The target is a DUF2249 domain-containing protein from Xanthobacter; the chain shown may be only one domain of it.

Target sequence: MQLLLPDPIDVREIPARIRHVTNLSILDQLKPGEAVRIVNGHDPLPLRLQMEAVHGAAFSWTYVEQGPEVWQIEIGRLGAAGSGSDPGDTGDLPPGPSCTCGGH

Starting binder, a minibinder of 79 residues: QSMIEFLFRYALPERRDVLRRFVREMSPRQRRLYQRAFDKYGVRSPADVARAARKAQYDDEPLEFFAFALFLLGLPPPQ

In silico complex, binder last:
């Protein structure tokens, strides 16, 4: 299991002008083995797909709440730091759980 | 001028799988929203996407779409 950072990031409170760049920066700032909860007013599908395309299996994406009014997503950065190699020693393997399901 | 046809025409070959997933996973509402945004800014070429992204920075949802479109096309993200 990854280390979930304690403060959810409610992107609805981020000025619209910088919201996308801020979201990408959040992904870049996650250390391997860390995760963050994102709260949004809609499904941030473009962000998820860009994250998966740019970072491949380095990140996980899990829908915690799927609308219609509130969307919550847990985004985790996988990696060697987490693997012990990869949180393979946890009850929750980061590989596979939610990201593979995200393809529907 | 279908947004989806445009994206397939100009997307980098290595990003076509991502684009297919985008098309498959959009809800009908999202598809209409992004198509409307695409039409609103008169996008006809990759350069138009960059222009649209700069203008859309004052709009909520469309900026994320245009930033993703730039990514699919291999162009720099909006700043």
């Amino acid at each position: 299991m990854q280390l979930l950072l304690p403060d959810p990031i409610d992107v609805r409170e981020i000025p619209a002008r910088i919201r996308h760049v801020t979201n990408l920066s959040i992904l870049d700032q996650l250390k391997p083995g860390e995760a963050v909860r994102i709260v949004n007013g809609h499904d941030p599908l473009p962000l998820r797909l860009q994250m998966e395309a740019v970072h491949g299996a380095a990140f996980s994406w899990t829908y915690v709440e799927q609308g219609p009014e509130v969307w919550q997503i847990e985004i985790g950065r996988l990696g060697a730091a987490g693997s012990g190699s990869d949180p393979g020693d946890t009850g929750d393997l980061p590989p596979g759980p939610s990201c593979t399901c995200g393809g529907h | 001028q279908s947004m989806i046809e445009f994206l397939f025409r100009y997307a980098l070959p290595e990003r076509r799988d991502v684009l297919r997933r985008f098309v498959r996973e959009m809800s009908p509402r999202q598809r209409r929203l992004y198509q409307r945004a695409f039409d609103k800014y008169g996008v006809r070429s990759p350069a138009d996407v960059a222009r649209a992204a700069r203008k859309a920075q004052y709009d909520d949802e469309p900026l994320e779409f245009f930033a993703f479109a730039l990514f699919l096309l291999g162009l720099p993200p909006p700043q």

No laboratory measurements were used here: the structures and the binding effects are all computational predictions.

The first mutant carried a single mutation, Ser45 to Thr, in a loop of the binder. Ser45 had no lasting contact with the target. The mutation is predicted to be tolerated, with binding about the same, so the parent stayed as it was. Thr45 also had no steady contact. The binder settled slightly differently, and its Glu64 gained a hydrogen bond with the target's His42, but this brought no predicted gain.

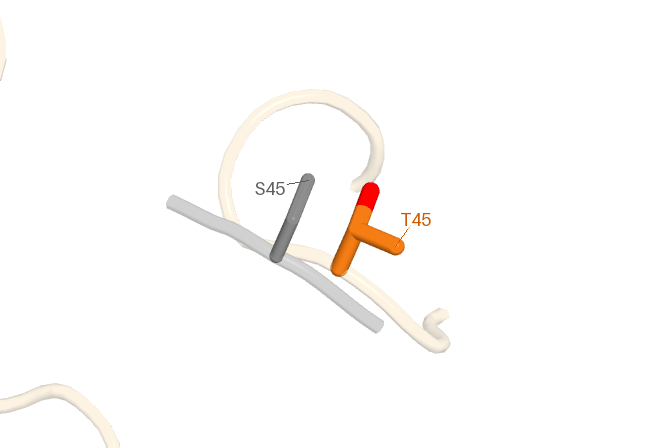
Close-up of Ser45 to Thr, with the old side chain in gray and the new one in orange; no target residue (blue) is close enough to be drawn. These views use one predicted model apiece and draw its polar contacts as dashes; the text goes by what most predictions agree on, which may be fewer bonds.

Next came Phe22 to Glu, in the binder's second helix. Phe22 had packed against two greasy target residues, Leu45 and Leu49. The mutation is predicted to be badly damaging, and the parent was kept. The model could not place this mutant reliably, so its new contacts can't be read. A likely reason is that a negative charge is poorly suited to a spot lined by leucines.

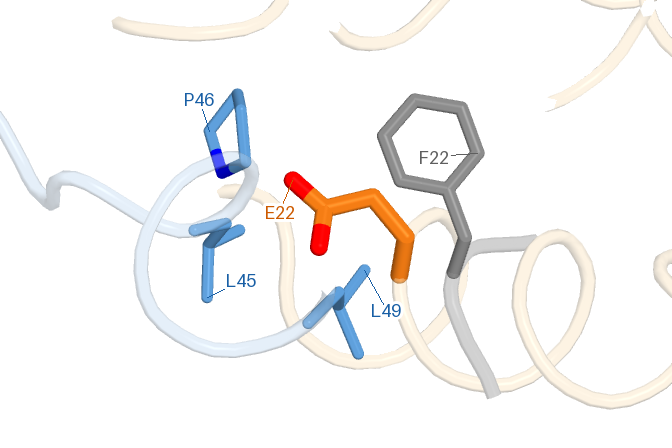
Close-up of Phe22 to Glu, with the target's Leu45, Pro46 and Leu49.

Another mutant combined Arg21 to His in helix 2 with Gln30 to Val in helix 3. Arg21 had packed on the target's Leu49 and formed a salt bridge with its Glu52, despite lying near the like-charged Arg48. The side chain of Gln30 had hydrogen-bonded to the backbone of the target's Asp43. Together the mutations are expected to hurt binding severely, and the parent stood. No trustworthy placement emerged. Histidine is shorter and less firmly charged than arginine, and valine's side chain cannot hydrogen-bond, so either change may have contributed.

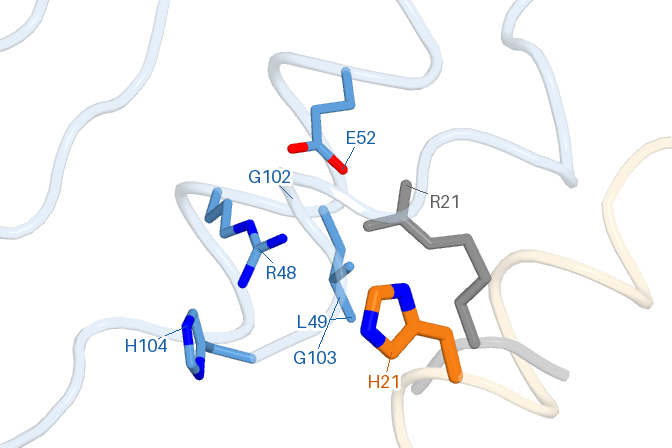
Close-up of Arg21 to His, with the target's Arg48, Leu49, Glu52, Gly102, Gly103 and His104.

Then two mutations were made near one another: Tyr58 to Asp, at the end of helix 4, and Leu63 to Asn, in helix 5. Tyr58 had only grazed the target's Arg17, while Leu63 had packed on its His20. The pair is predicted to be strongly advantageous, and both mutations were carried into the new parent. The new contacts were slim: Asp58 brushed Ala16, and Asn63 touched Ala16 and Arg17 lightly. Glu64 again gained its hydrogen bond with His42, which had brought no gain in the Thr45 mutant. The contacts do not fully explain the result, though a negative charge near Arg17 may have helped.

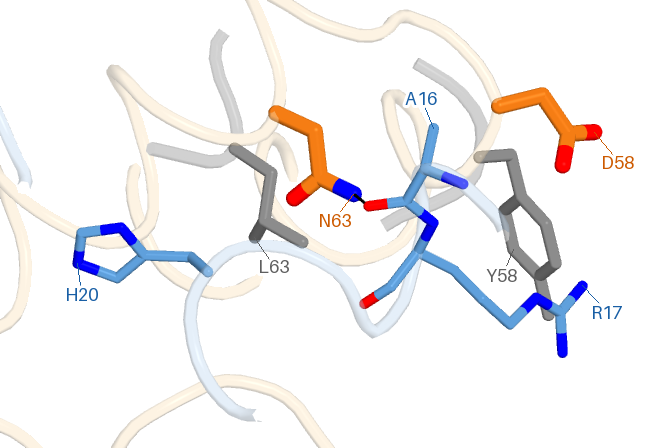
Close-up of Leu63 to Asn and Tyr58 to Asp, with the target's Ala16, Arg17 and His20.

On this parent, Arg54 to Leu and Gln57 to Met were made together in helix 4. Arg54 had no steady contact with the target; Gln57 packed on the target's Arg17 and shared a backbone-to-backbone hydrogen bond with it. A large loss is predicted, so neither mutation was kept. Yet Met57 preserved both contacts with Arg17, and Leu54 still touched nothing steadily. The contacts offer no explanation here.

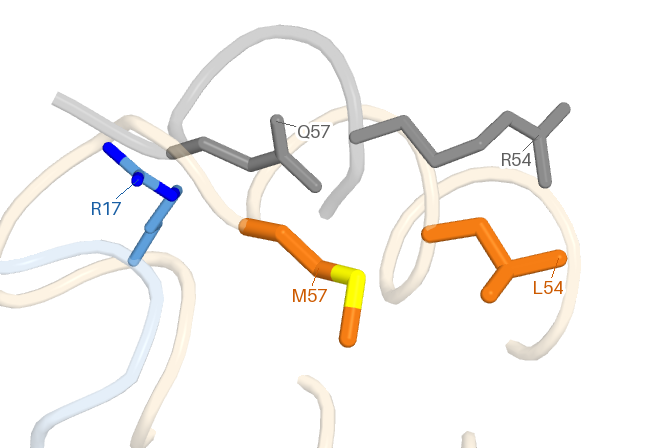
Close-up of Gln57 to Met and Arg54 to Leu, with the target's Arg17.

The following mutant joined Arg21 to Ser with Asn63 to Tyr. Arg21 still held its salt bridge with the target's Glu52 and its packing on Leu49, while Asn63 made only light contact with Ala16 and Arg17. The combination is predicted to be highly damaging, and the parent was retained. Tyr63 actually gained contact, packing on Ala16 and Arg17 and hydrogen-bonding through its side chain to the backbone of Arg17. Ser21 kept the packing on Leu49 but lost the salt bridge, a loss that may have outweighed those gains.

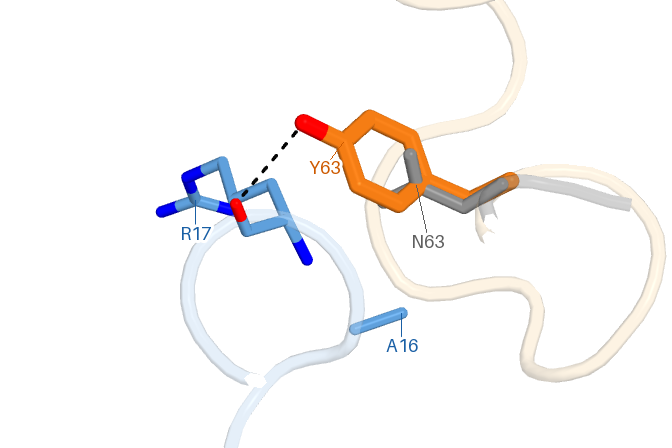
Close-up of Asn63 to Tyr, with the target's Ala16 and Arg17.

Gln30 to Glu and Gln57 to Glu were then tried as a pair. Gln30 was hydrogen-bonded to the backbone of the target's Asp43, and Gln57 was in contact with Arg17. Binding is expected to suffer greatly, and the parent did not change. Glu30 merely brushed His42, and Glu57 packed on Arg17 without the backbone hydrogen bond. Elsewhere, the binder's Asp60 lost a salt bridge with Arg19, and Glu61 lost its packing on His42. One plausible cause is repulsion between Glu30 and the target's Asp43, which carry like charges.

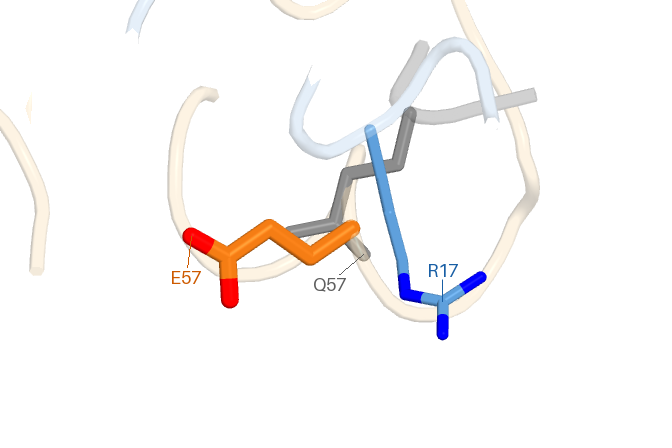
Close-up of Gln57 to Glu, with the target's Arg17.

Position 63 was revisited alone, with Asn63 to Asp. The asparagine had touched the target's Ala16 and Arg17 only lightly. This mutation is predicted to be advantageous, a clear gain, and Asp63 joined Asp58 in the parent. Its backbone now hydrogen-bonded with that of Ala16, its side chain hydrogen-bonded to the backbone of Arg19, His20 and Val21, and it packed along Arg17 to His20. The binder also shifted: Tyr34 packed on Pro46, Pro62 packed on Ala16, and Asp60 paired with Arg17 instead of Arg19. In exchange, Val18 lost Ala53 and Glu61 lost His42. Asparagine and aspartate are nearly the same size, so the added negative charge, close to two target arginines, is the likely benefit.

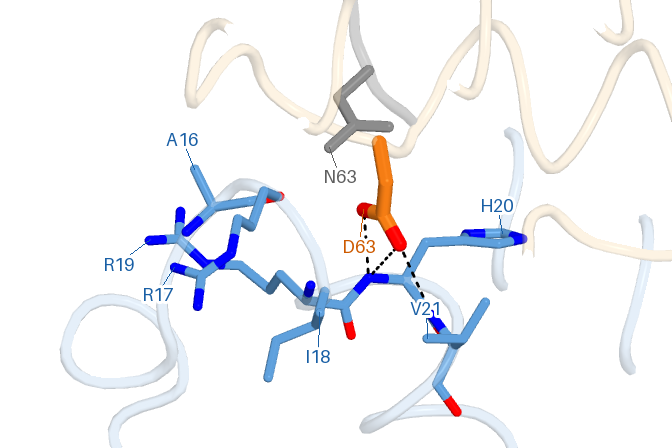
Close-up of Asn63 to Asp, with the target's Ala16, Arg17, Ile18, Arg19, His20 and Val21.

Glu64 to Arg was next, one position along helix 5. Glu64 hydrogen-bonded with the target's His42 and packed on His42 and Pro46. The mutation is predicted to be severely damaging, and Glu64 stayed. Arg64 packed on His20 and hydrogen-bonded with Gln50 instead, while the binder shifted and lost the contacts of Tyr34, Asp60 and Pro62. Reversing the charge probably suits this histidine-rich patch poorly.

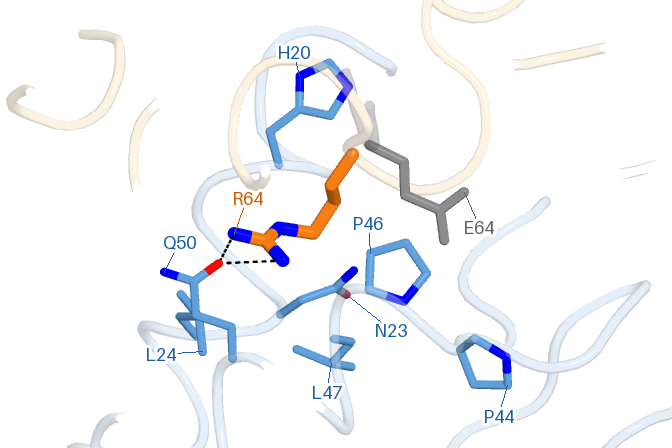
Close-up of Glu64 to Arg, with the target's His20, Asn23, Leu24, Pro44, Pro46, Leu47 and Gln50.

A further mutant paired Asp60 to Glu, in the loop before helix 5, with Phe68 to Ala, within that helix. Asp60 formed a salt bridge with the target's Arg17; Phe68 packed on Pro46, Leu49 and Gln50. A heavy loss is predicted, and both original residues remained. No dependable placement was obtained. Glutamate keeps the charge of aspartate, whereas alanine removes the whole aromatic ring, so the second change looks the more disruptive, though the two were not separated.

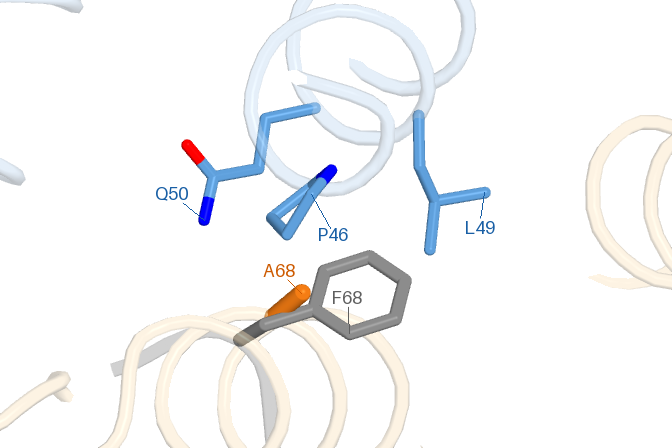
Close-up of Phe68 to Ala, with the target's Pro46, Leu49 and Gln50.

Glu64 to Asn was combined with Phe68 to Ile. The parent's Glu64 contacted the target's His42 and Pro46, and its Phe68 covered Pro46, Leu49 and Gln50. Together they are expected to hurt binding badly, and the parent was unchanged. Asn64 just grazed His20 and Pro46, and Ile68 kept Pro46 and Leu49 but lost Gln50. The binder moved, Val18 traded Leu49 for Ala53, and Asp60 and Pro62 lost their partners. Losing a charge and an aromatic ring together may explain the drop.

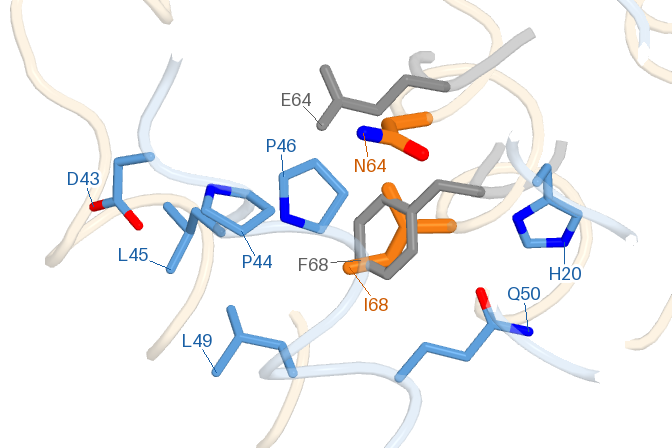
Close-up of Glu64 to Asn and Phe68 to Ile, with the target's His20, Asp43, Pro44, Leu45, Pro46, Leu49 and Gln50.

The mutant after that held Asp60 to Gln and Glu64 to His. These positions supplied the salt bridge with the target's Arg17 and the hydrogen bond with His42. The pair is predicted to be very damaging, so the parent was kept. Gln60 found no steady contact, and His64 packed on Pro46 and Leu47. After a shift, Asp63 lost its backbone hydrogen bond with Ala16 and its packing on Arg17. Both mutations removed a negative charge facing a basic part of the target, which is a reasonable explanation.

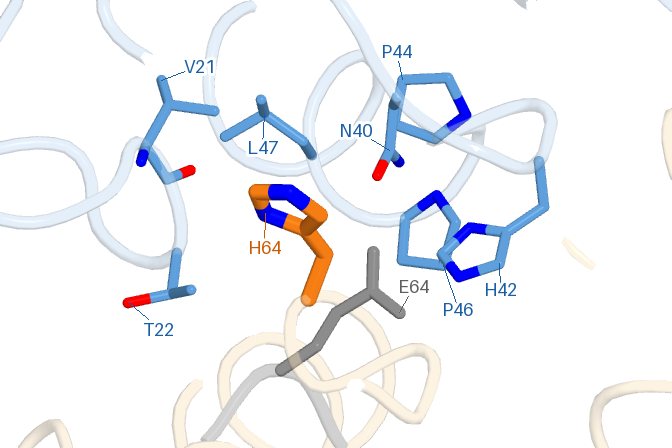
Close-up of Glu64 to His, with the target's Val21, Thr22, Asn40, His42, Pro44, Pro46 and Leu47.

Glu25 to Pro, in helix 2, was made along with Phe68 to Tyr. Glu25 packed on the target's Leu45 and formed a salt bridge with Arg48, while Phe68 held its usual place on Pro46, Leu49 and Gln50. The prediction is a large loss, and neither mutation was adopted. The mutant had no reliable placement. Proline tends to disrupt helices and here also removes a charge, but the share due to Tyr68 is unknown.

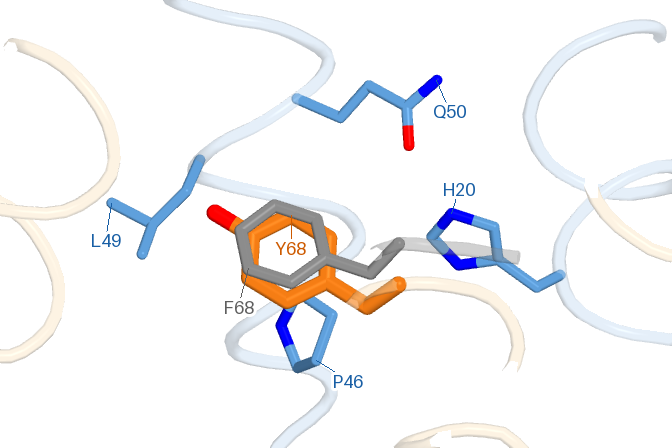
Close-up of Phe68 to Tyr, with the mutant laid onto the earlier design's pose, and the target's His20, Pro46, Leu49 and Gln50.

Phe71 to Ser was made alone, further along helix 5. Phe71 packed on the target's Gln50, Ala53 and Val54. The mutation is predicted to be strongly damaging, and Phe71 was retained. Ser71 only skimmed Gln50. Gln57 gained a side-chain hydrogen bond to the backbone of Arg17, but contacts of Val18, Asp60 and Pro62 disappeared. Serine is probably too small and polar to replace the ring.

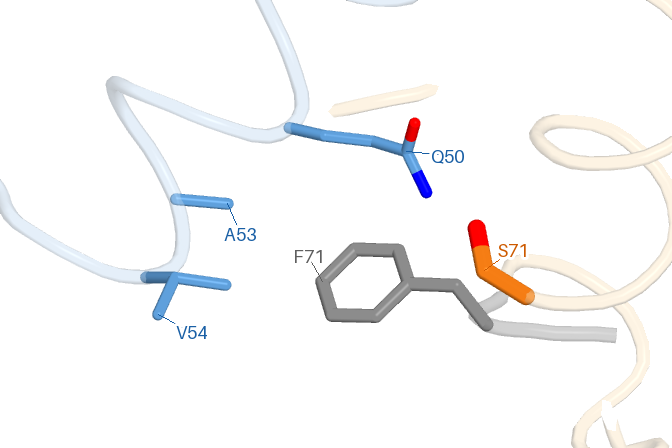
Close-up of Phe71 to Ser, with the target's Gln50, Ala53 and Val54.

Two aromatic residues were changed at once in Phe68 to Tyr with Phe71 to Leu. Between them they covered the target from Pro46 to Val54. This mutant is expected to bind far less well, and the parent held. Again there was no placement to rely on. Tyrosine adds a polar hydroxyl and leucine lacks a ring; either could matter, and the result doesn't say which.

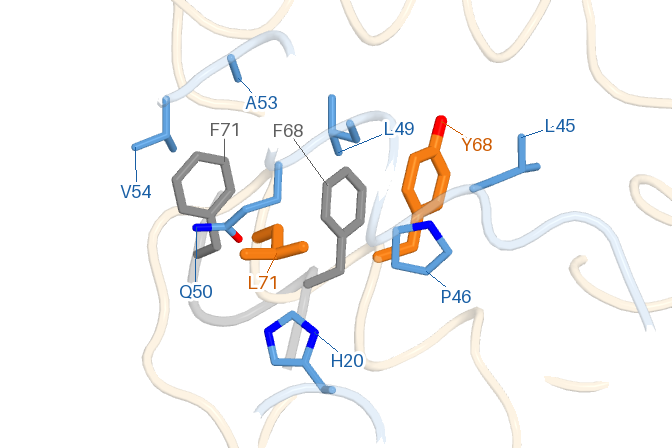
Close-up of Phe71 to Leu and Phe68 to Tyr, with the target's His20, Leu45, Pro46, Leu49, Gln50, Ala53 and Val54.

Gln30 to Glu and Gln57 to Glu returned as a pair, now alongside Asp63. Gln30 still hydrogen-bonded to the backbone of the target's Asp43, and Gln57 packed on Arg17. The pair is again predicted to be severely damaging, and the parent stayed put. Glu30 brushed Asp43 and Leu45, and Glu57 only Ala16. Asp63 and Glu64 picked up packing on Ala16 and His20, but Tyr34, Asp60 and Pro62 lost their contacts. Repulsion between Glu30 and Asp43 remains a fitting explanation.

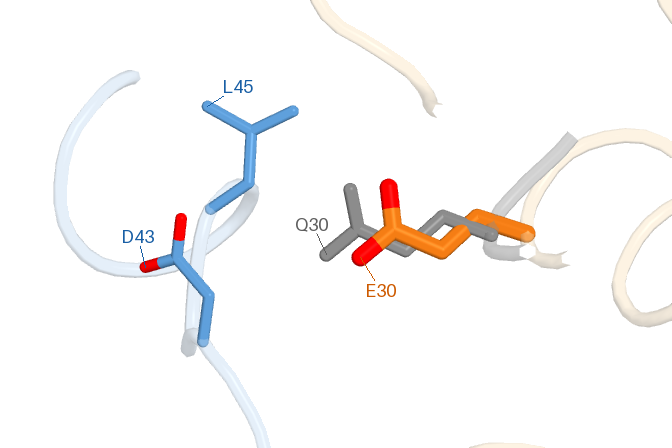
Close-up of Gln30 to Glu, with the target's Asp43 and Leu45.

Phe71 to Trp tested a larger aromatic residue where Phe71 met the target's Gln50, Ala53 and Val54. A large loss is predicted, so phenylalanine remained. Trp71 touched the same three residues, yet Val18, Tyr34 and Pro62 lost their packing on Leu49, Pro46 and Ala16. The extra bulk may have disturbed the fit elsewhere.

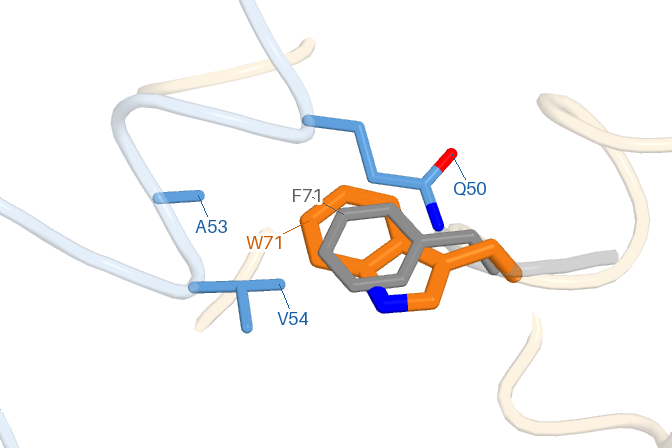
Close-up of Phe71 to Trp, with the target's Gln50, Ala53 and Val54.

The same substitution was made one helical turn earlier, Phe68 to Trp, at the residue resting on the target's Pro46, Leu49 and Gln50. It is predicted to be damaging, though less drastically than many of the others, and the parent was kept. Trp68 held all three contacts, and Val18 gained Ala53, but Tyr34 lost Pro46. Here too, the larger ring system may fit less neatly.

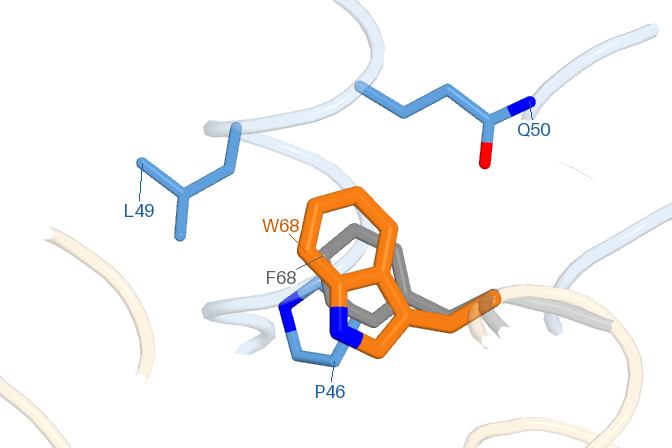
Close-up of Phe68 to Trp, with the old binder laid onto the new pose, and the target's Pro46, Leu49 and Gln50.

Val18 to Ile, in helix 2, was joined with Glu64 to Tyr. Val18 packed on the target's Leu49, and Glu64 bonded with His42 and packed on Pro46. The pair is expected to hurt binding severely, and neither mutation was taken up. Ile18 moved to Ala53, while Tyr64 packed on Pro44, Pro46 and Leu47 and hydrogen-bonded with Asn23. Arg21, Asp60 and Pro62 each lost a contact as the binder shifted. The missing negative charge at position 64 may have cost more than the new packing returned.

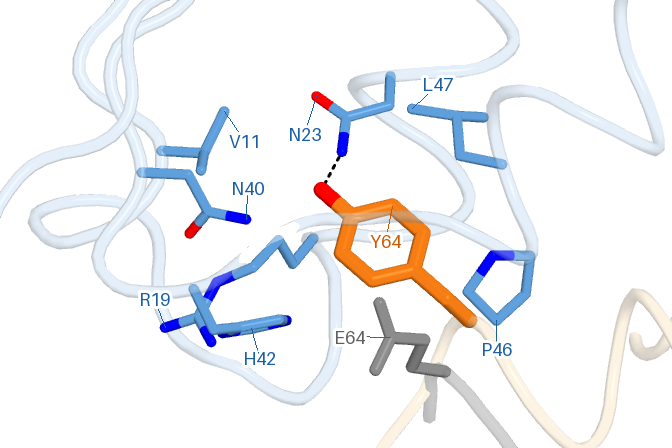
Close-up of Glu64 to Tyr, with the target's Val11, Arg19, Asn23, Asn40, His42, Pro46 and Leu47.

The best design overall was therefore the parent carrying Tyr58 to Asp and Leu63 to Asp, predicted to bind far better than the starting binder.

Final binder: QSMIEFLFRYALPERRDVLRRFVREMSPRQRRLYQRAFDKYGVRSPADVARAARKAQDDDEPDEFFAFALFLLGLPPPQ

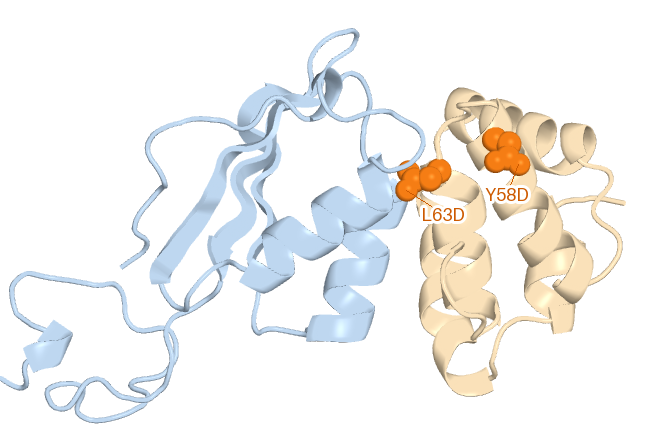
The whole final complex, with the target in pale blue, the binder in pale orange, and the side chains that differ from the start shown as orange spheres.

For this target, the predictions favor a binder with two kinds of surface. The first is greasy and sits over the target's Leu45 to Val54. Phe22 should not become charged, and Phe71 should stay phenylalanine, since serine and tryptophan each failed there alone. Phe68 also looks best unchanged: tryptophan alone was predicted to be worse, while alanine, isoleucine and tyrosine lost only in combinations.

The second surface is acidic and faces the target's Ala16 to Val21 and His42. Asp63 is the best-supported choice, having beaten asparagine directly. Asp58 is promising but was introduced only alongside a change at position 63. Glu64 should not become arginine, and its neutral replacements also did poorly, though always with a partner mutation. Asp60 is probably worth keeping for its salt bridge, with the same caveat.

Around these, Arg21 and Glu25 appear to suit the target's Glu52 and Arg48, and Gln30 the backbone of Asp43, although none was tested alone. Glutamate at positions 30 and 57 together is best avoided. Position 45, away from the interface, seems free to vary. The broader lesson is that added contacts did not guarantee a predicted gain: charge and size had to suit the site, and the rest of the interface had to stay in place.